The target was ribonuclease P protein component 4 from a Candidatus Helarchaeota archaeon: MANRIIKRKKFIKKIASEQIIVLFEQAKQIFKEDPGKSQRYTDMARAISKKCKARIPGQYKIQICRHCKSYLMPGKNCRIRIRSNKKRHMTITCFNCKKSTRYYY

The starting binder was a nanobody: QVQLQESGGGLVQSGGSLRLSCAASRNILGFVEWGWYRQAPGNQRELVASIFSNGYIIYVDSVKGRFTISRDIAENTVYLQMNSLNPEDTAVYYCKGDRLRGNYLDEYWGKGTQVTVSS

Co-folded model of the target and the binder:
């Protein structure tokens, strides 16, 4: 019983992880033509991640504004800057909500 | 733990081309940025080019139009195509990857590959 439950949870997480990747790749592809549909795919991926407890890979996680959850496309609706002042960091500024997120080295 | 291994360096004549490769020992799904850095003798290590996970690319001004960074996610590999090389491009070239961990970026560096451009 418990062993079957563990195997089923792993299978569900695997399928969810694959779906998350597909949705983010589709969000990227459609962004220029239909930003609203791009955002819908992003929202679906986040919902699947939450429901199935499947982590969003870092390469896609950085493509979501941490504040307003907008799908981010540099040069369109956000800006990425790398600063090496006292402490090196990456700053992503979302133009939809005007807030910034910092990641430190 | 991720290990990065550069290849493709060597000796080339001025005006020539080289293609550098950087292979990762594990999948790169956690990486948010890949980059190439270079260090000439007596100088600080400097950024050459980087590519972000969403395809955004940065080049240093001295290589714009001559160098092209790219990646192959399926092969866990990042490339640097270097065209119209001149002696000032002579350096050890390092691959770097940044892995996201919460609010931190963990840096992974390769051991470097020598590029030498002769007159």
């Amino acid at each position: 019983m418990a062993n079957r439950i563990i195997k089923r949870k792993k299978f569900i997480k695997k399928i969810a992880s694959e779906q998350i990747i597909v949705l983010f790749e589709q969000a990227k592809q459609i962004f220029k033509e239909d930003p609203g549909k791009s955002q819908r795919y992003t929202d679906m991926a986040r919902a699947i991640s939450k429901k199935c407890k499947a982590r969003i890979p870092g390469q896609y996680k950085i493509q979501i504004c941490r504040h307003c959850k907008s799908y981010l496309m540099p040069g369109k609706n956000c800006r990425i800057r790398i600063r090496s002042n006292k402490k090196r960091h990456m700053t992503i500024t979302c133009f939809n909500c005007k807030k910034s997120t910092r990641y430190y080295y | 733990q991720v290990q990065l291994q550069e290849s493709g360096g060597g000796l080339v004549q001025s005006g020539g081309s080289l293609r550098l490769s950087c292979a990762a020992s594990r999948n790169i799904l956690g990486f948010v940025e890949w980059g190439w850095y270079r260090q000439a003798p007596g100088n600080q290590r400097e950024l050459v080019a980087s590519i972000f996970s969403n395809g955004y690319i940065i080049y240093v001004d001295s290589v714009k139009g001559r160098f092209t960074i790219s990646r192959d996610i399926a092969e866990n590999t990042v490339y640097l195509q270097m065209n119209s090389l001149n002696p000032e491009d002579t350096a050890v070239y390092y691959c770097k990857g940044d892995r996201l961990r919460g609010n931190y970026l963990d840096e992974y560096w390769g051991k470097g590959t020598q590029v030498t451009v002769s007159s």

Residues are numbered sequentially along each chain, rather than by an antibody scheme. Every structure and binding outcome here came from computation, not experiment.

The site combined helices, strands and loops of the target. The binder's CDR1 loop lay against a helical stretch carrying Gly58, Gln59 and Ile62, while CDR2 reached from that stretch across Pro74 to the strand residues Ile80 and Met90. CDR3 ran along the target's C-terminal Tyr103, Tyr104 and Tyr105, with the target's Arg66 and Arg88 nearby.

## Round 1: E107I

For binding to the target, E107I was predicted to be detrimental. The binder's Glu107, in CDR3, had formed a salt bridge with the target's Arg88 and rested against its Tyr105. Isoleucine has no charge to offer an arginine, which probably mattered, although the variant could not be placed reliably enough to read its contacts. The starting design remained the running best.

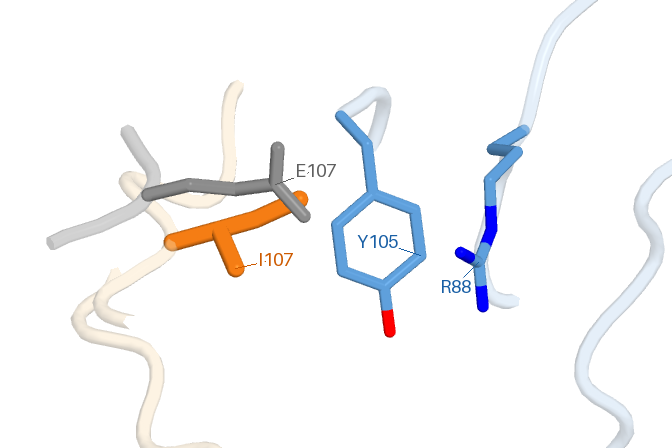
E107I beside the target's Arg88 and Tyr105, with the old side chain in gray, the new one in orange and target residues in blue. The close-ups each come from a single predicted structure, whose polar contacts are dashed; the description keeps to bonds found in a majority of the models.

## Round 2: S53A

The S53A change was modelled as roughly neutral for binding. In CDR2, Ser53 had touched the target's Gln59 and hydrogen-bonded to its backbone. Alanine kept the touch without the bond, suggesting that the serine hydroxyl contributed little. The substitution was not kept.

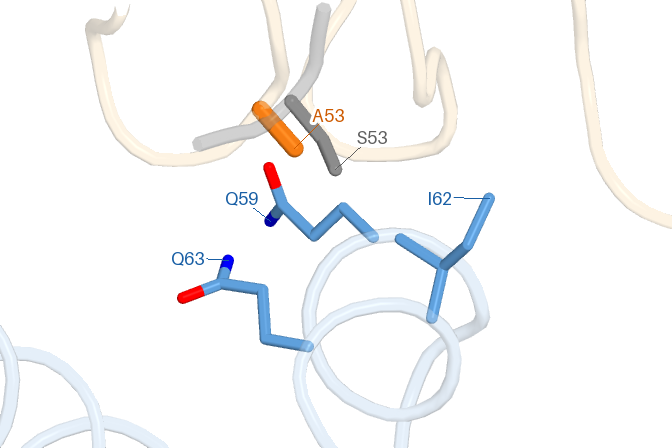
S53A with the target's Gln59, Ile62 and Gln63.

## Round 3: K96W

K96W was a predicted loss for binding. Lys96, at the base of CDR3, sat near the target's Arg88, so removing its positive charge might have relieved some repulsion. The tryptophan variant, however, had no dependable binding geometry. The large ring may have been hard to accommodate, or the lysine may have had a role its contacts did not reveal. Lys96 stayed.

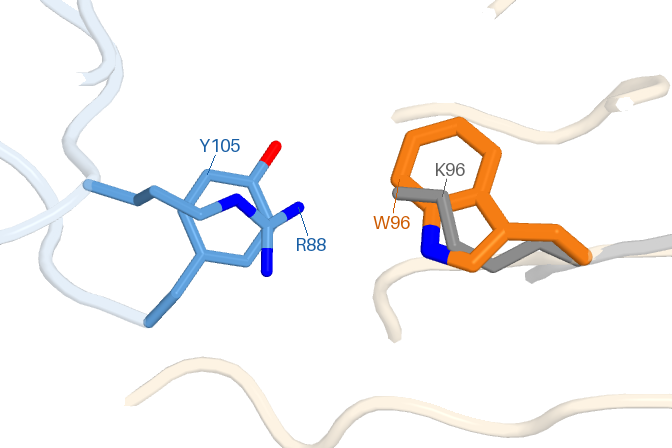
K96W laid onto the earlier pose, near the target's Arg88 and Tyr105.

## Round 4: N103P

For the N103P variant, computed affinity fell relative to the running best. Asn103 in CDR3 had hydrogen-bonded to the target's Arg66 and paired backbone to backbone with the target's Tyr104. Proline has neither a polar side chain nor a backbone NH, and it restricts how a loop bends. Any of these could explain why no convincing complex emerged, and the substitution was discarded.

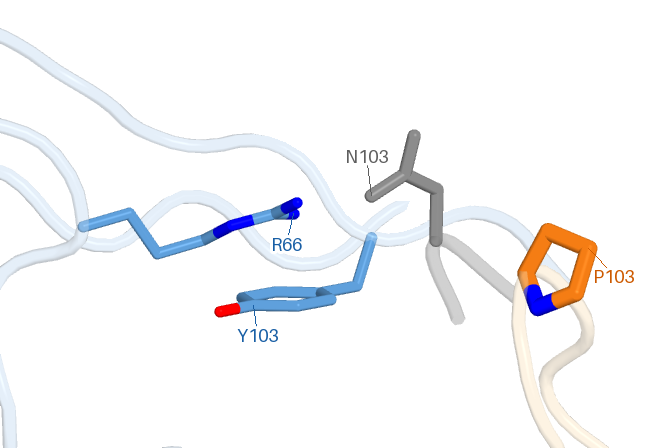
N103P laid onto the earlier pose, with the target's Arg66 and Tyr103.

## Round 5: N103D

With N103D, the binder was expected to be a tighter partner for the target. Aspartate is nearly the same shape as asparagine but negatively charged. It preserved the backbone pairing with the target's Tyr104 and turned the hydrogen bond to Arg66 into a salt bridge, the likely source of the gain. Elsewhere, the binder's Ser53 gained a backbone hydrogen bond to Gln63, and its Leu100 reached Lys61. This became the running best.

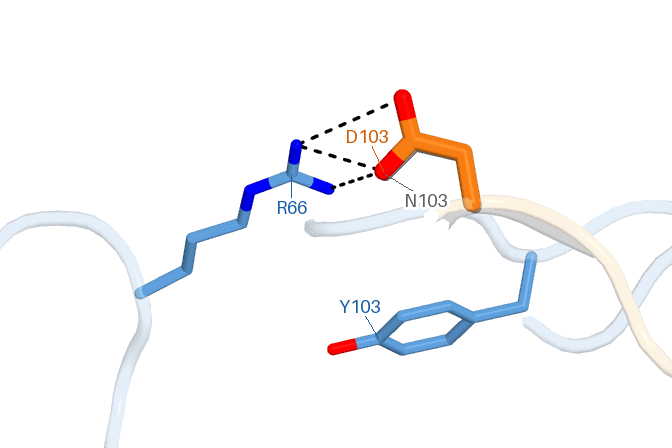
N103D with the target's Arg66 and Tyr103.

## Round 6: I28L and V32P

Together, I28L and V32P were predicted to be strongly detrimental to binding. Both lay in CDR1, where Ile28 had only grazed the target's Gln59 and Val32 had nestled against Gly58 and Ile62. The variant's placement was uncertain. A proline could have distorted the loop where it met the helix, but neither substitution was tested alone, so the blame could not be assigned. Both were dropped.

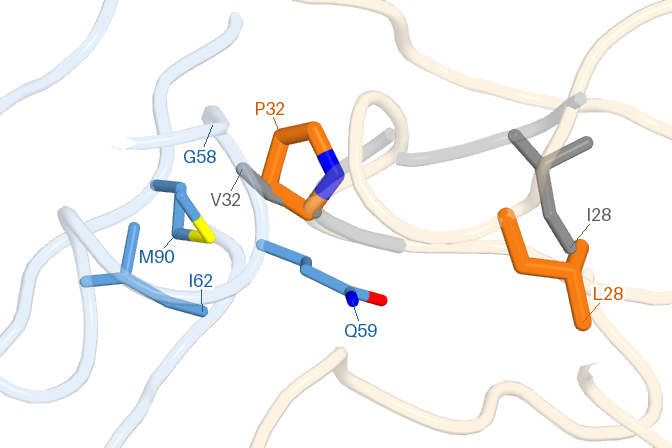
I28L and V32P laid onto the earlier pose, with the target's Gly58, Gln59, Ile62 and Met90.

## Round 7: S53D and E107Y

The combined S53D and E107Y change hurt predicted binding badly, leaving no trustworthy model of the complex. Ser53 had lain against the target's Gln59 and Gln63, where a charged aspartate might have been costly to bury. Tyrosine at binder position 107 removed the charge that paired with the target's Arg88, as isoleucine had in round 1. Either could have contributed, and neither was kept.

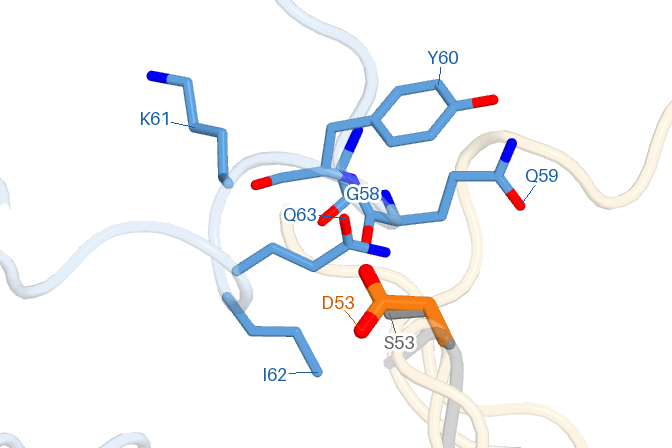
S53D laid onto the earlier pose, beside target residues Gly58 through Gln63.

## Round 8: L105R

L105R was a large computed loss for binding. The binder's Leu105, in CDR3, had tucked against the target's Met90, Tyr103 and Tyr105 while its backbone bonded to Tyr104. Arginine would bring a long, charged side chain into this largely nonpolar patch, on a target already rich in positive charge. That mismatch plausibly explained the lack of a well-defined complex. Leu105 was retained.

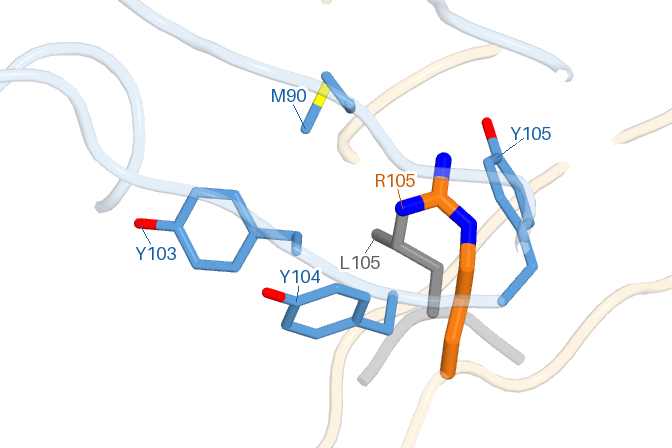
L105R laid onto the earlier pose, with the target's Met90, Tyr103, Tyr104 and Tyr105.

## Round 9: S53T and N54Q

For the variant carrying S53T and N54Q, predicted affinity rose sharply. Thr53 still touched the target's Gln59, giving up serine's bond to that backbone, and hydrogen-bonded to Gln63 through its side chain. Asn54 had simply rested on Gln63 and Pro74. Glutamine, one carbon longer, hydrogen-bonded to the target's Gln63, Tyr71 and Leu72 backbone, and also contacted Met73.

The extra reach seemed to let CDR2 satisfy polar groups it had been missing, although the two substitutions were never separated. The gain came despite the binder's Leu29 losing its backbone bond to Gly58 and its Asp98 losing its packing against Tyr105. Both substitutions entered the running best.

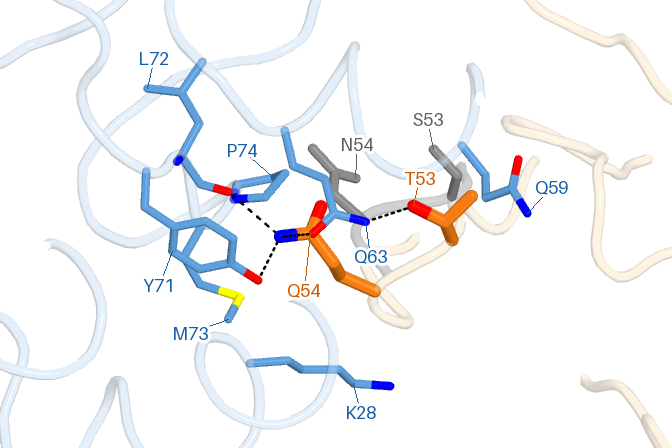
S53T and N54Q among the target's Lys28, Gln59, Gln63, Tyr71, Leu72, Met73 and Pro74.

## Round 10: I58E

With I58E, the target was expected to find the binder a looser partner. Ile58 in CDR2 had sat against the target's Ile80, which glutamate hardly reached. A carboxylate is a poor match for a hydrocarbon side chain, so lost nonpolar contact was the likely cost. The target's Tyr105 also exchanged its hydrogen bond with the binder's Glu33 for one with Asp98. Ile58 stayed.

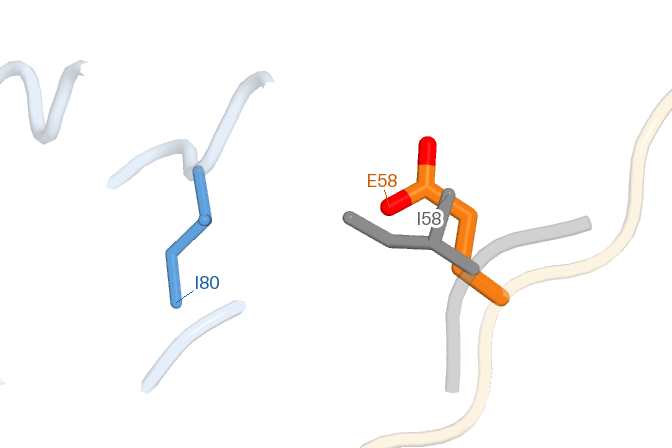
I58E beside the target's Ile80.

## Round 11: F52S and Y56F

For binding to the target, F52S with Y56F was modelled as highly detrimental. In CDR2, Phe52 had covered the target's Ile80 and Met90, whereas the small serine made no lasting contact. Phe56 remained on the target's Pro74, with Met73 replacing Gly75 as its other neighbor. Contacts also shifted around the binder's Leu29, Glu33, Gln54 and Asp98. Losing the ring at position 52 looked the likelier cause, but the pair could not establish that. Neither was carried forward.

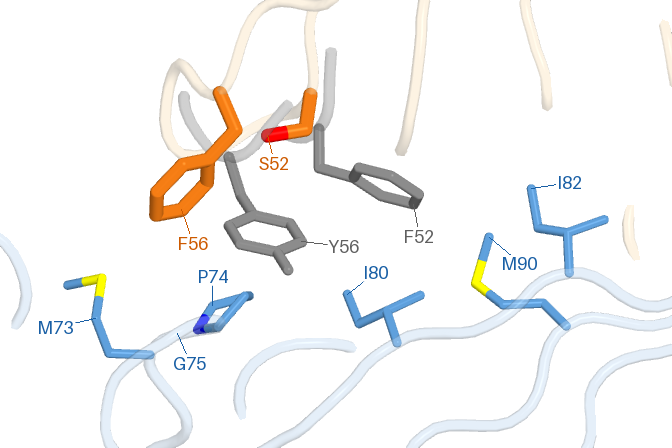
F52S and Y56F with the target's Met73, Pro74, Gly75, Ile80, Ile82 and Met90.

## Round 12: L29I and Y104G

The L29I and Y104G change greatly hurt computed binding, and the variant found no reliable position on the target. Leu29 in CDR1 had engaged the target's Gln59 through a backbone hydrogen bond, which isoleucine could in principle also make. The binder's Tyr104 had lain against the target's own Tyr104. Glycine removed that ring and may have loosened CDR3, though the individual effects were unknown. Both were set aside.

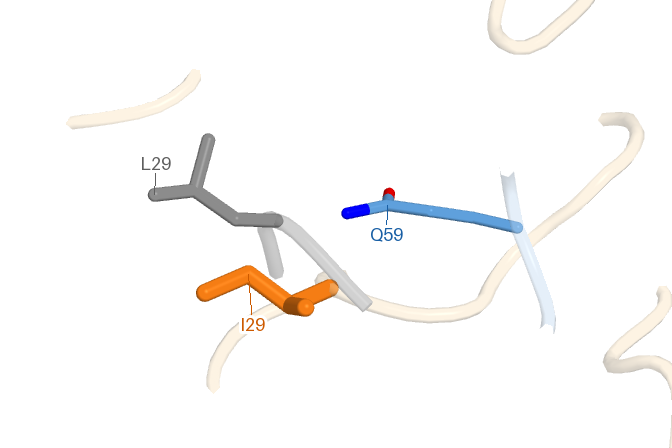
L29I laid onto the earlier pose, beside the target's Gln59.

## Round 13: E33L

E33L was a predicted gain for binding. Glu33 in CDR1 had hydrogen-bonded to the target's Tyr105, while leucine instead settled against Ile82 and Met90. Nearby, the binder's Phe52 left Met90 and gained Ile62 and Pro74, and its Ile58 reached Ile82. A more continuous hydrophobic surface was apparently worth more than the lost hydrogen bond. This variant became the running best.

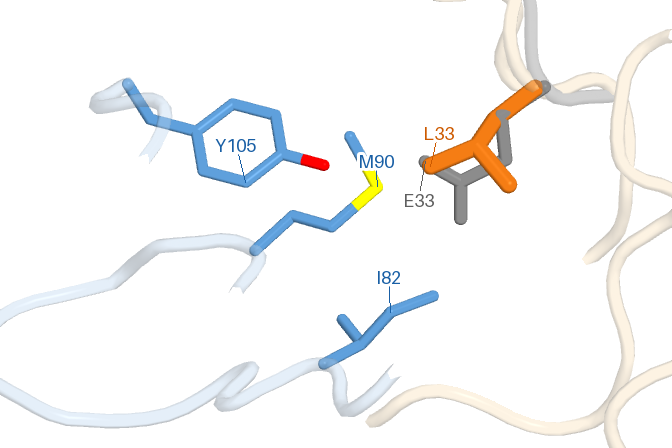
E33L with the target's Ile82, Met90 and Tyr105.

## Round 14: L100H

For the L100H variant, expected affinity stayed about level with the running best. Leu100 in CDR3 had contacted the target's Gly58, Ile62 and Tyr103. Histidine kept these, reached Lys61 and hydrogen-bonded to the Gly58 backbone. The added contacts brought no clear benefit, perhaps because burying a polar ring carries its own cost. Leu100 remained.

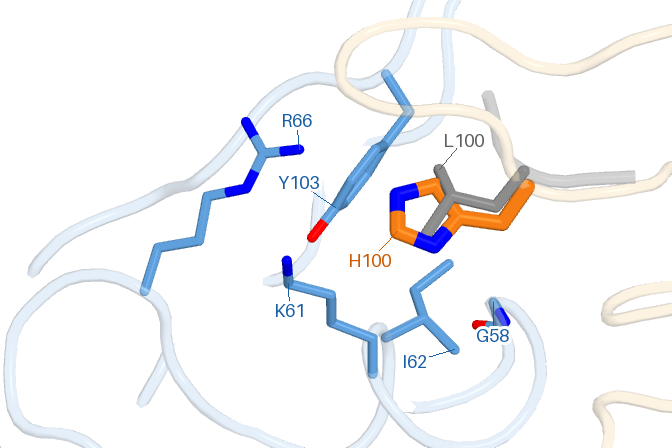
L100H with the target's Gly58, Lys61, Ile62, Arg66 and Tyr103.

## Round 15: L33I

With L33I, the binder was predicted to be a looser partner. Isoleucine still touched the target's Met90 but missed Ile82, and the contacts that the binder's Phe52 and Ile58 had gained in round 13 disappeared. Isoleucine is about as hydrophobic as leucine but branches closer to the backbone, so shape probably made the difference. Leu33 was kept.

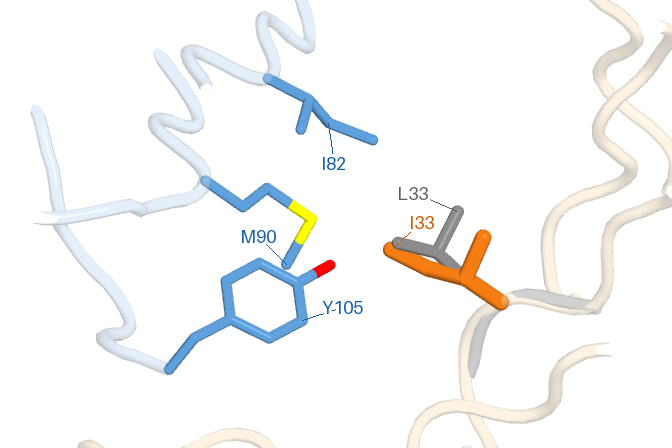
L33I with the target's Ile82, Met90 and Tyr105.

## Round 16: L29S

For binding to the target, L29S was computed to be about neutral. Serine preserved leucine's backbone hydrogen bond to the target's Gln59, so the side chain at this CDR1 position seemed to matter little. That made Y104G the stronger suspect in round 12, without clearing isoleucine. The running best was unchanged.

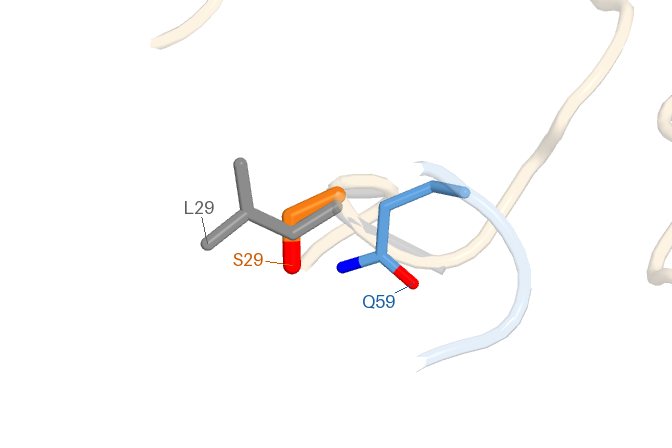
L29S beside the target's Gln59.

## The final design

The best design overall carried E33L, S53T, N54Q and N103D: QVQLQESGGGLVQSGGSLRLSCAASRNILGFVLWGWYRQAPGNQRELVASIFTQGYIIYVDSVKGRFTISRDIAENTVYLQMNSLNPEDTAVYYCKGDRLRGDYLDEYWGKGTQVTVSS

Its interface was modelled with confidence, and its predicted binding was far better than that of the starting nanobody.

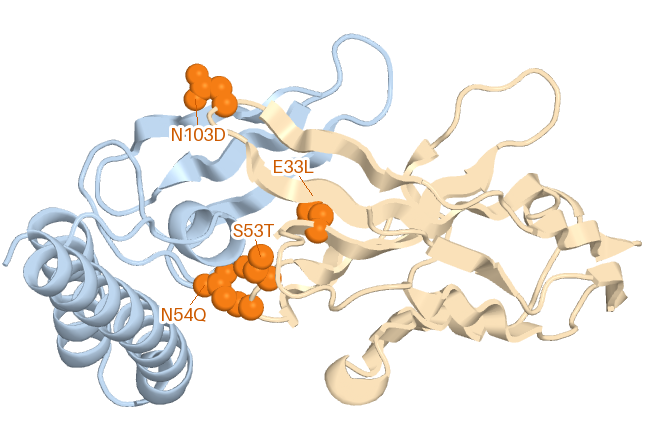
The final complex, with the target in pale blue, the binder in pale orange and the substituted side chains as orange spheres.

## What this target wants from a binder

The predictions favored hydrophobic side chains over the target's Ile80, Ile82 and Met90. Binder position 33 did best with leucine, Ile58 and Leu105 outperformed charged replacements, and Phe52 appeared worth keeping on the evidence of a paired substitution. Near the target's Gln63, Tyr71 and Leu72, the favored combination was the uncharged, polar Thr53 and Gln54. In CDR3, the models preferred acidic Asp103 and Glu107 opposite the target's Arg66 and Arg88, along with backbone pairing to the target's Tyr104. Binder positions 29 and 100 tolerated serine and histidine, respectively.

The predictions argued against charge on the nonpolar patches, isoleucine at binder positions 33 and 107, tryptophan at 96 and proline at 103. Proline at 32, aspartate at 53, tyrosine at 107 and glycine at 104 also warranted caution, though each was seen only alongside another substitution.